The target is a cyclic-phosphate processing receiver domain-containing protein from Bacillales, or possibly one domain of it: MEQRNIFLDDVRPSPDDHILVTTAEDCMLLLKENLPVYHLSLDHDLGSKHTNGFEVVLFLLKNKTFPKRITIHSANAPAGKKMYNHLIDAKRAGVLPAHVKVFHRPLPIRFP

The starting binder is an antibody Fv: VH: QVQLVQSGAEVKKPGASVKVSCKAFGYTTNQQFMHWVRQAPGQGLEWVGWIFPYSGLTNYAQKFQGRVTMTRDTSISTAYMELSRLRSDDTAVYYCARPAGYSNIISIWGQGTMVTVSS VL: DIQMTQSPSSVSASVGDRVTIACRASESVGSYLNWYQQRPGKAPQLLIYAASKLQSGVPSRFSGSGSGTDFTLTINSLQPEDFATYYCQQRYRPPLTFGGGTKLEIK

Modelled complex:
């Protein structure tokens, strides 16, 4: 079975092996499933004034739903850094497990 | 192995509507887009739009905005495309198509549904 | 919208020939380019994805190349079953447009 990877972006194309979701709402619906997610790659700016990629970060932490790898690929550098730092702070606080890898990469085409 | 089976051919008059169904058989996820593509006789392929069956979110080519409605019923693994205010130039074979598994590359196609619009 | 232009619109060739088909995008689509084969009366079938990756089950005589705006499908040593129409499609952004097609006919 293919690994389940999710790419949240309303503008950019997803990698071939990622499920493309274009709204934070759809992303969170997929994350609610009890199916493992290997890689979650998030944009911040999604064309909605009410929901953005930061909502997904908050959802992950609240619901303790943790992909093995999380990439913040937003070109919006201040917002992307805020999302990244929130996840890193959660990791330091023991809320995000130590084994979860968090990356801040504007172009997530290459994986570590 | 996933197979997409579409409803049968339709003959319609101008101004009418048509609703084509596309039922999935075999293991498939509702977390990947179902696309609709049409092909007029002797012509190329034209993307109509997609639906995300999990949420019902749709995206239509601008040409069809306001005339096409894509829906789904996940309980019977079926997607629908309805095209209203039909014109003779809507005569085409309409395909549903989707990726396999969690890929986003269209690789599985229905057999096509011929819709003929004539007076 | 991203416009996809294929050339030639048709080609006549013999079994055993090598054929190349070009596809040009009106703007860069990176490597987000698929090739489909359509035999008469049948639905399209995926041949190539990501510009150059061969779909499972597709014979190795098919290959794809290119990136950005210019792409090529090559068929080495044509077989009788290869006489069909070929379409490129970009998946860079919606609408997910197709090229106009290239009809490959037996000479």
């Amino acid at each position: 079975m293919e690994q389940r990877n999710i790419f949240l972006d309303d503008v950019r194309p997803s990698p071939d092996d990622h499920i493309l979701v274009t709204t934070a709402e759809d992303c969170m619906l997929l994350l609610k499933e009890n199916l493992p997610v290997y890689h979650l790659s998030l944009d911040h700016d999604l064309g909605s004034k009410h929901t953005n990629g930061f909502e997904v970060v908050l959802f992950l932490l609240k619901n303790k739903t943790f992909p093995k790898r999380i990439t913040i690929h937003s070109a919006n550098a201040p917002a992307g850094k805020k999302m990244y730092n929130h996840l890193i702070d959660a990791k330091r606080a023991g809320v995000l497990p130590a084994h979860v890898k968090v990356f801040h990469r504007p172009l997530p085409i290459r994986f570590p | 192995q996933v197979q997409l089976v579409q409803s049968g051919a339709e003959v319609k008059k101008p101004g009418a509507s048509v609703k084509v169904s596309c039922k999935a058989f075999g293991y498939t996820t509702n977390q990947q887009f179902m696309h609709w593509v049409r092909q007029a006789p002797g012509q190329g392929l034209e993307w109509v739009g997609w639906i995300f069956p999990y949420s019902g979110l749709t995206n239509y080519a601008q040409k069809f905005q306001g005339r096409v409605t894509m829906t789904r019923d996940t309980s019977i693994s079926t997607a629908y495309m309805e095209l209203s205010r039909l014109r003779s130039d809507d005569t085409a074979v309409y395909y549903c198509a989707r990726p396999a598994g969690y890929s986003n590359i269209i690789s599985i196609w229905g057999q096509g549904t011929m819709v003929t619009v004539s007076s | 919208d991203i416009q996809m232009t294929q050339s030639p619109s048709s080609v006549s060739a013999s079994v055993g020939d090598r054929v190349t088909i070009a596809c040009r995008a009106s703007e860069s689509v990176g490597s987000y380019l698929n090739w489909y084969q359509q035999r008469p009366g049948k639905a399209p079938q995926l041949l190539i994805y990501a510009a150059s990756k061969l779909q499972s089950g597709v014979p190795s005589r098919f290959s794809g190349s290119g990136s950005g705006t210019d792409f090529t499908l090559t068929i080495n040593s044509l077989q009788p079953e290869d006489f069909a129409t070929y379409y490129c499609q970009q998946r860079y952004r919606p609408p997910l447009t197709f090229g106009g097609g290239t009809k490959l006919e037996i000479k």

The site spans a target loop from P13 to H18, the strand residues R4 and I19 to V21, and a helix bearing D26, L29 and L30. At the start, heavy-chain CDR-H2 faces the helix, while CDR-H3 and the light chain meet the loop. Numbering runs sequentially along each chain and follows no antibody scheme. Every structure and effect reported here is computed, not measured.

## Trial 1: light-chain Y32R

Light-chain Y32 rests against target P13. The swap Y32R is predicted to yield a far looser binder than the start. The model cannot place the variant reliably, but a flexible, charged arginine is plausibly a poor substitute for an aromatic ring against proline.

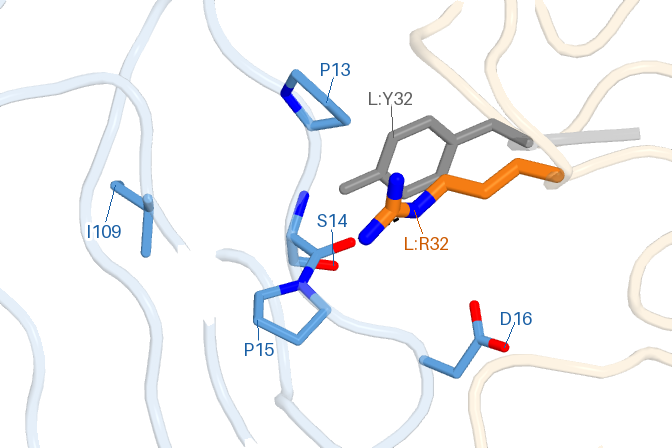
Light-chain Y32R, with the old side chain gray, the new one orange, and target P13, S14, P15, D16 and I109 blue. Each close-up shows one of several predicted models, with close polar atoms joined by dashes; the description keeps to bonds found in a majority of the models.

## Trial 2: heavy-chain Q32V/S55H

Heavy-chain Q32 grazes target H18 and I19, and heavy-chain S55 hydrogen-bonds to target D26. Per the model, Q32V/S55H probably impairs recognition severely relative to the start. No dependable structure emerges. Histidine may be too bulky beside the helix, although this trial cannot separate the swaps.

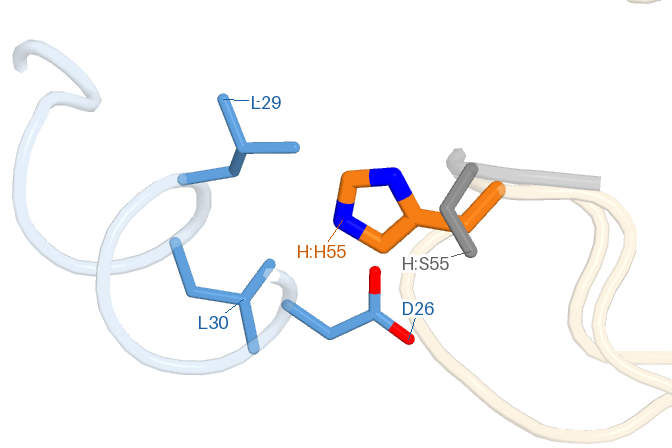
Heavy-chain S55H beside target D26, L29 and L30.

## Trial 3: heavy-chain S55D

Heavy-chain S55D replaces the hydroxyl bonded to target D26 with a carboxylate. It is expected to lower affinity greatly from that of the start. The new contacts are uncertain, but repulsion between neighbouring aspartates is a likely cause.

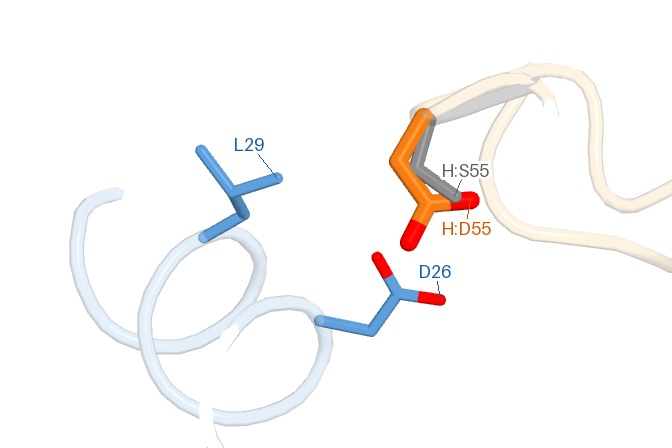
Heavy-chain S55D, overlaid on the earlier pose, with target D26 and L29.

## Trial 4: heavy-chain N104D

Heavy-chain N104 hydrogen-bonds to target S14 and the backbone of P15, D16 and H18, and also lies against D16. The binder bearing N104D is modelled to engage the target far less tightly than the start does. Its placement is unresolved. Aspartate keeps the shape of asparagine, so the loss probably reflects the missing amide donor or the added charge near target D16.

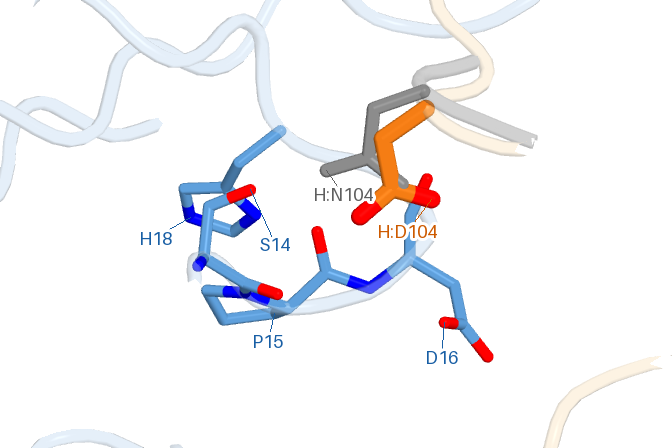
Heavy-chain N104D, overlaid on the earlier pose, with target S14, P15, D16 and H18.

## Trial 5: heavy-chain Y54R/light-chain Y49Q

Heavy-chain Y54 lies across target L29, L30 and E33, hydrogen-bonding to E33 and the L29 backbone, while light-chain framework residue Y49 skims target D16. The binder with Y54R/Y49Q is a much weaker predicted hit than the start. It has no trustworthy pose. Arginine may suit the target's leucines poorly, but either swap could be responsible.

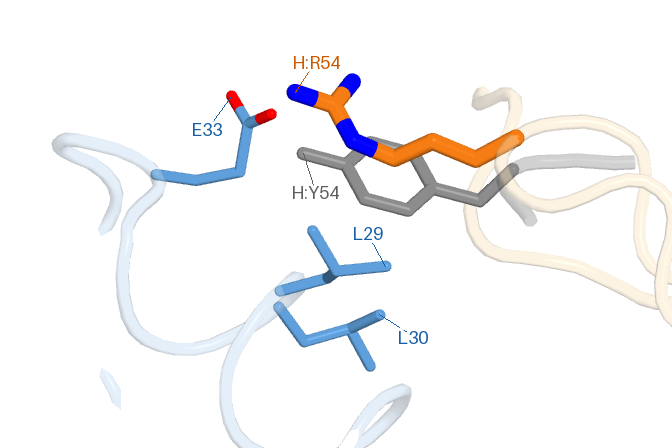
Heavy-chain Y54R, overlaid on the earlier pose, with target L29, L30 and E33.

## Trial 6: heavy-chain N104H

Heavy-chain N104H puts a ring in place of the amide bonded to the target loop. It is predicted to yield a far looser binder than the start. The modelled complex is unreliable. Histidine can donate hydrogen bonds, so its size or geometry is the likelier problem.

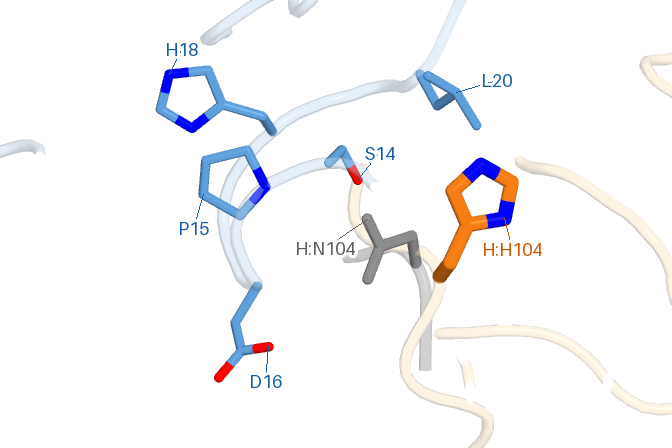
Heavy-chain N104H among target S14, P15, D16, H18 and L20.

## Trial 7: light-chain R93L

Light-chain R93 makes only marginal contact with target V11. Per the model, R93L probably leaves recognition much poorer than at the start. The variant cannot be placed with confidence, and the slight original contact does not explain so large a loss.

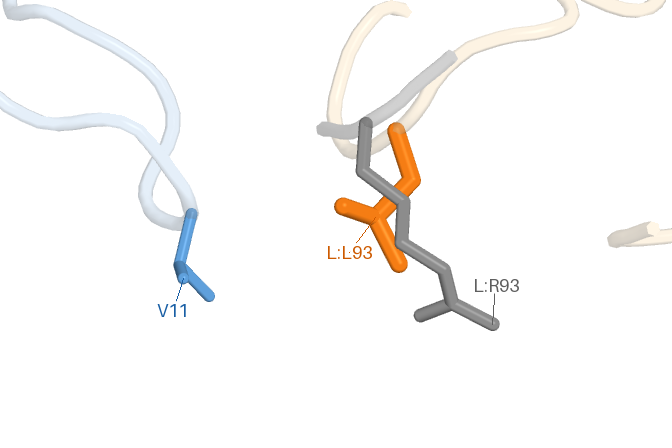
Light-chain R93L near target V11.

## Trial 8: heavy-chain F33Q

Heavy-chain F33 sits against target L20. F33Q is expected to raise affinity over the start, and it is carried forward in the best design so far.

Glutamine only brushes target L20, and contacts shift elsewhere. The heavy-chain S103 backbone bonds to target E2, light-chain Y49 settles against target D16, and light-chain K53 forms a salt bridge with that aspartate. Heavy-chain Y54 loses its bond to the target L29 backbone, and heavy-chain N104 loses its packing against target D16 and its bond to H18. Removing the rigid ring may let the Fv seat more favourably overall.

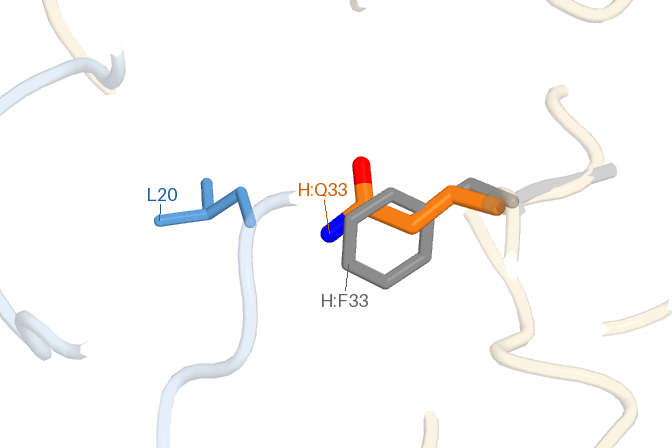
Heavy-chain F33Q beside target L20.

## Trial 9: heavy-chain Q31D

Heavy-chain Q31 hydrogen-bonds to target R4 and touches L30. The binder bearing Q31D is predicted to engage the target far less tightly than the best design so far. Its contacts cannot be read reliably. Although aspartate could pair with arginine, it may be too short here or be repelled by target E33.

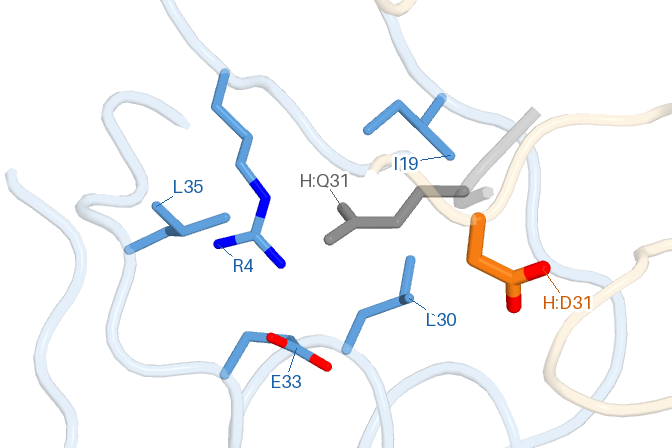
Heavy-chain Q31D, overlaid on the earlier pose, with target R4, I19, L30, E33 and L35.

## Trial 10: heavy-chain G101E

Heavy-chain G101 lies just within reach of target E2. The binder with G101E is computed to be a much weaker hit than the best design so far. No convincing pose results. Glutamate may crowd the interface, repel target E2 or disturb a loop shape that needs glycine.

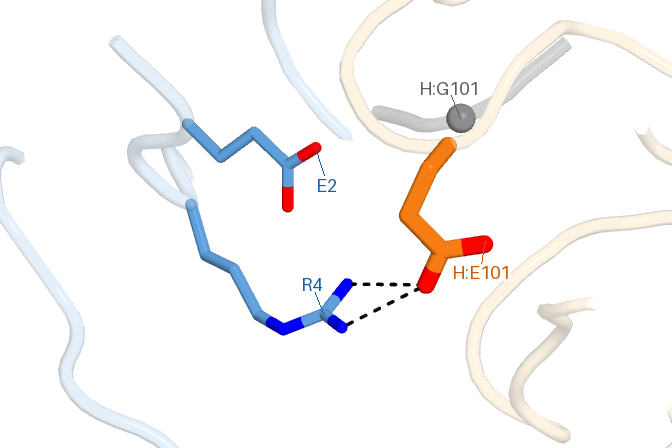
Heavy-chain G101E near target E2 and R4.

## Trial 11: heavy-chain N104Y

Heavy-chain N104 still bonds to target S14 and, backbone to backbone, to D16. N104Y is predicted to yield a far looser binder than the best design so far. The structure is uncertain, but together with the aspartate and histidine results, this suggests that the target loop prefers a compact, neutral amide.

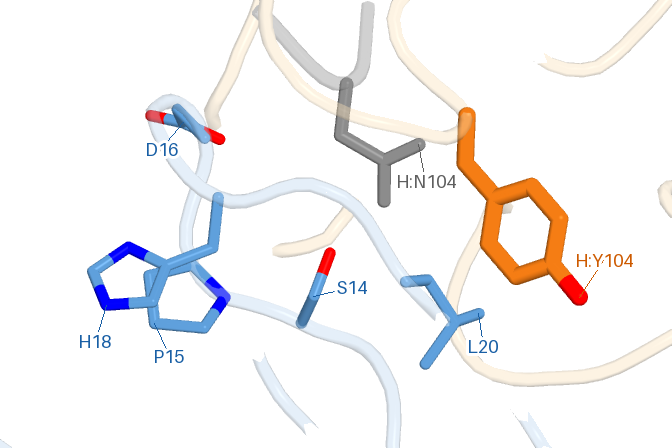
Heavy-chain N104Y, overlaid on the earlier pose, with target S14, P15, D16, H18 and L20.

## Trial 12: heavy-chain L57T

Heavy-chain L57 lightly touches target T22, T23 and D26. Per the model, L57T probably enhances recognition over the best design so far, and it is kept alongside F33Q.

Threonine hydrogen-bonds to target D26. Heavy-chain Q32 also gains a bond to the target H18 backbone and heavy-chain F52 reaches target I19, while the light-chain K53 salt bridge disappears. A small hydroxyl side chain likely suits this polar patch better than leucine does.

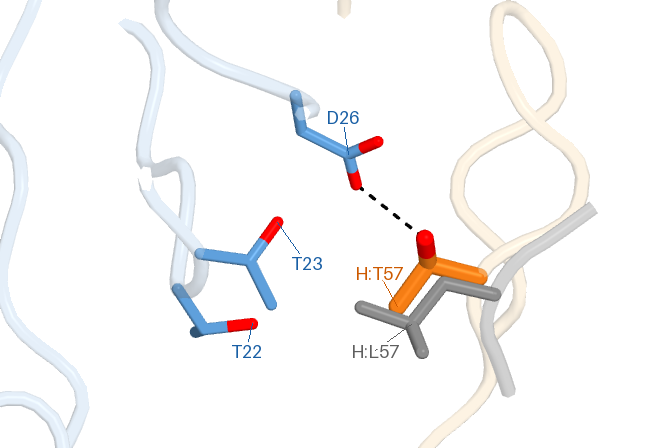
Heavy-chain L57T beside target T22, T23 and D26.

## Trial 13: heavy-chain Q32V/Y54L

Heavy-chain Q32 bonds to the target H18 backbone, while heavy-chain Y54 covers target L29, L30 and E33 and bonds to E33. Q32V/Y54L is expected to raise affinity over the best design so far, and both swaps are carried forward.

Valine grazes target I19, and leucine keeps the contact with L29 and L30. New packing joins heavy-chain Q31 to target E33, heavy-chain Y102 to target L35, and light-chain Y32 to target F111. Heavy-chain F52 leaves target I19, and heavy-chain Y102 and S103 lose backbone bonds to target E2. Better packing may outweigh the lost hydrogen bonds, though neither swap can be credited alone. Because Q32V is tolerated here, S55H becomes the likelier cause of the loss in trial 2.

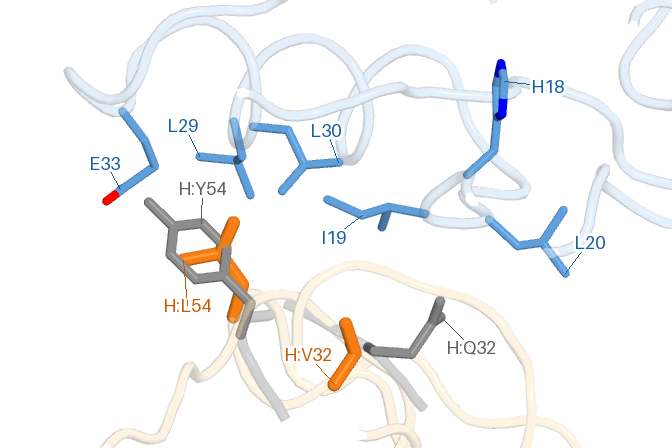
Heavy-chain Q32V/Y54L with target H18, I19, L20, L29, L30 and E33.

## Trial 14: light-chain Y32R/R91H

Light-chain Y32 contacts target P13 and F111, while light-chain R91 bonds to the target S14 backbone and forms a salt bridge with D16. The binder bearing Y32R/R91H is modelled to engage the target far less tightly than the best design so far.

The new arginine touches target P13 and bonds to the S14 backbone, and histidine hydrogen-bonds to D16. The salt bridge and the F111 contact are gone, as is the packing of light-chain Y49 against target D16. The replacement bonds probably fail to offset these losses, and trial 1 suggests that Y32R is costly by itself.

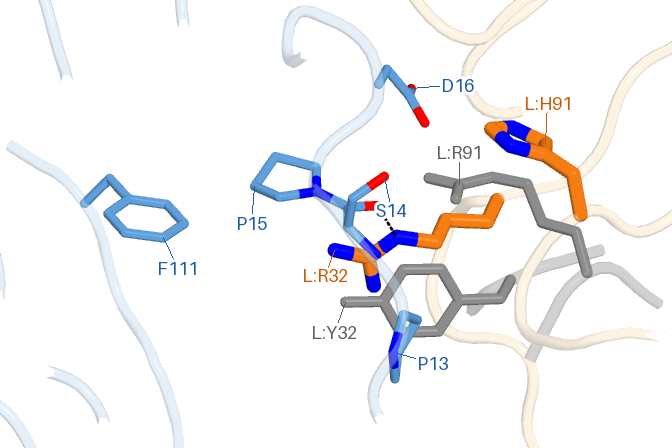
Light-chain Y32R/R91H with target P13, S14, P15, D16 and F111.

## Trial 15: heavy-chain S55G

Heavy-chain S55G removes a hydroxyl bonded to target D26. The resulting binder is a predicted hit roughly comparable to the best design so far, and the swap is not kept. Glycine scarcely reaches target D26 and L29, and light-chain Y32 loses contact with target F111. Small size may matter more here than the hydrogen bond, at least while heavy-chain T57 also bonds to target D26.

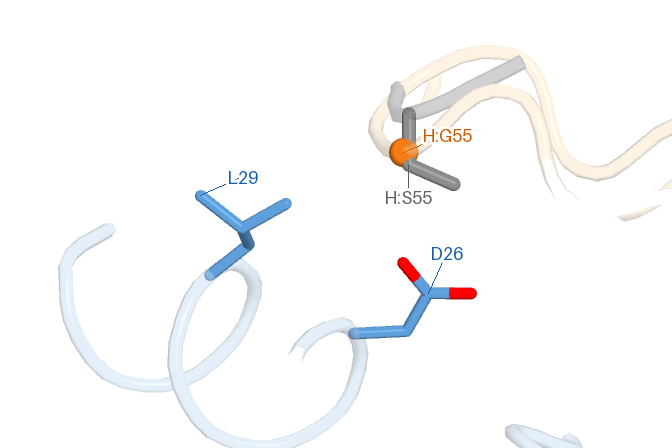
Heavy-chain S55G near target D26 and L29.

## Overall design and target preferences

The best design overall carries heavy-chain Q32V/F33Q/Y54L/L57T. Its interface is confidently modelled, and it is predicted to bind far better than the start.

Its sequence is: VH: QVQLVQSGAEVKKPGASVKVSCKAFGYTTNQVQMHWVRQAPGQGLEWVGWIFPLSGTTNYAQKFQGRVTMTRDTSISTAYMELSRLRSDDTAVYYCARPAGYSNIISIWGQGTMVTVSS VL: DIQMTQSPSSVSASVGDRVTIACRASESVGSYLNWYQQRPGKAPQLLIYAASKLQSGVPSRFSGSGSGTDFTLTINSLQPEDFATYYCQQRYRPPLTFGGGTKLEIK

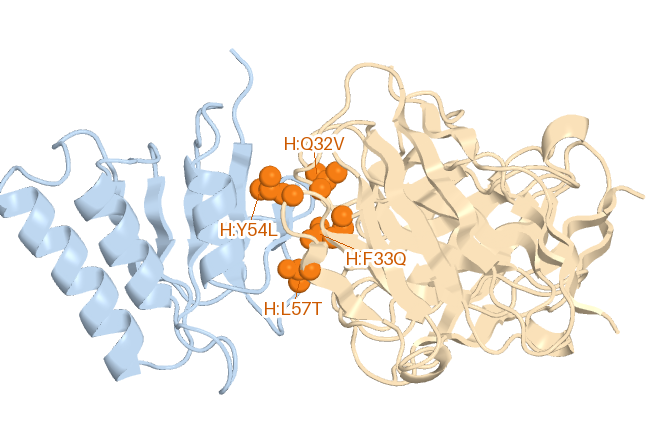
The whole final complex, with the target pale blue, the binder pale orange, and side chains that differ from the start as orange spheres.

At the target loop, the predictions favor asparagine at heavy-chain 104 to bond with S14 and D16, and aromatic rings at light-chain 32 and 92 against P13, though position 92 is untested. They also favor keeping light-chain R91 opposite target D16, although it is never swapped alone, and light-chain R93, for reasons the contacts do not show.

At the target helix, they favor a hydrophobic residue such as leucine at heavy-chain 54 over L29 and L30, next to the unvaried heavy-chain F52. Target D26 is best met by a small, uncharged residue at heavy-chain 55 and a hydroxyl at heavy-chain 57. Along the strands, glutamines at heavy-chain 31 and 33 bond to target R4 and the L20 backbone in the final model, while heavy-chain Y102 covers target R4 and I19.

The predictions disfavor acidic side chains at heavy-chain 31, 55, 101 and 104, each of which lies near a target carboxylate. They also argue against rings at heavy-chain 33, 104 and probably 55, and against arginine at light-chain 32.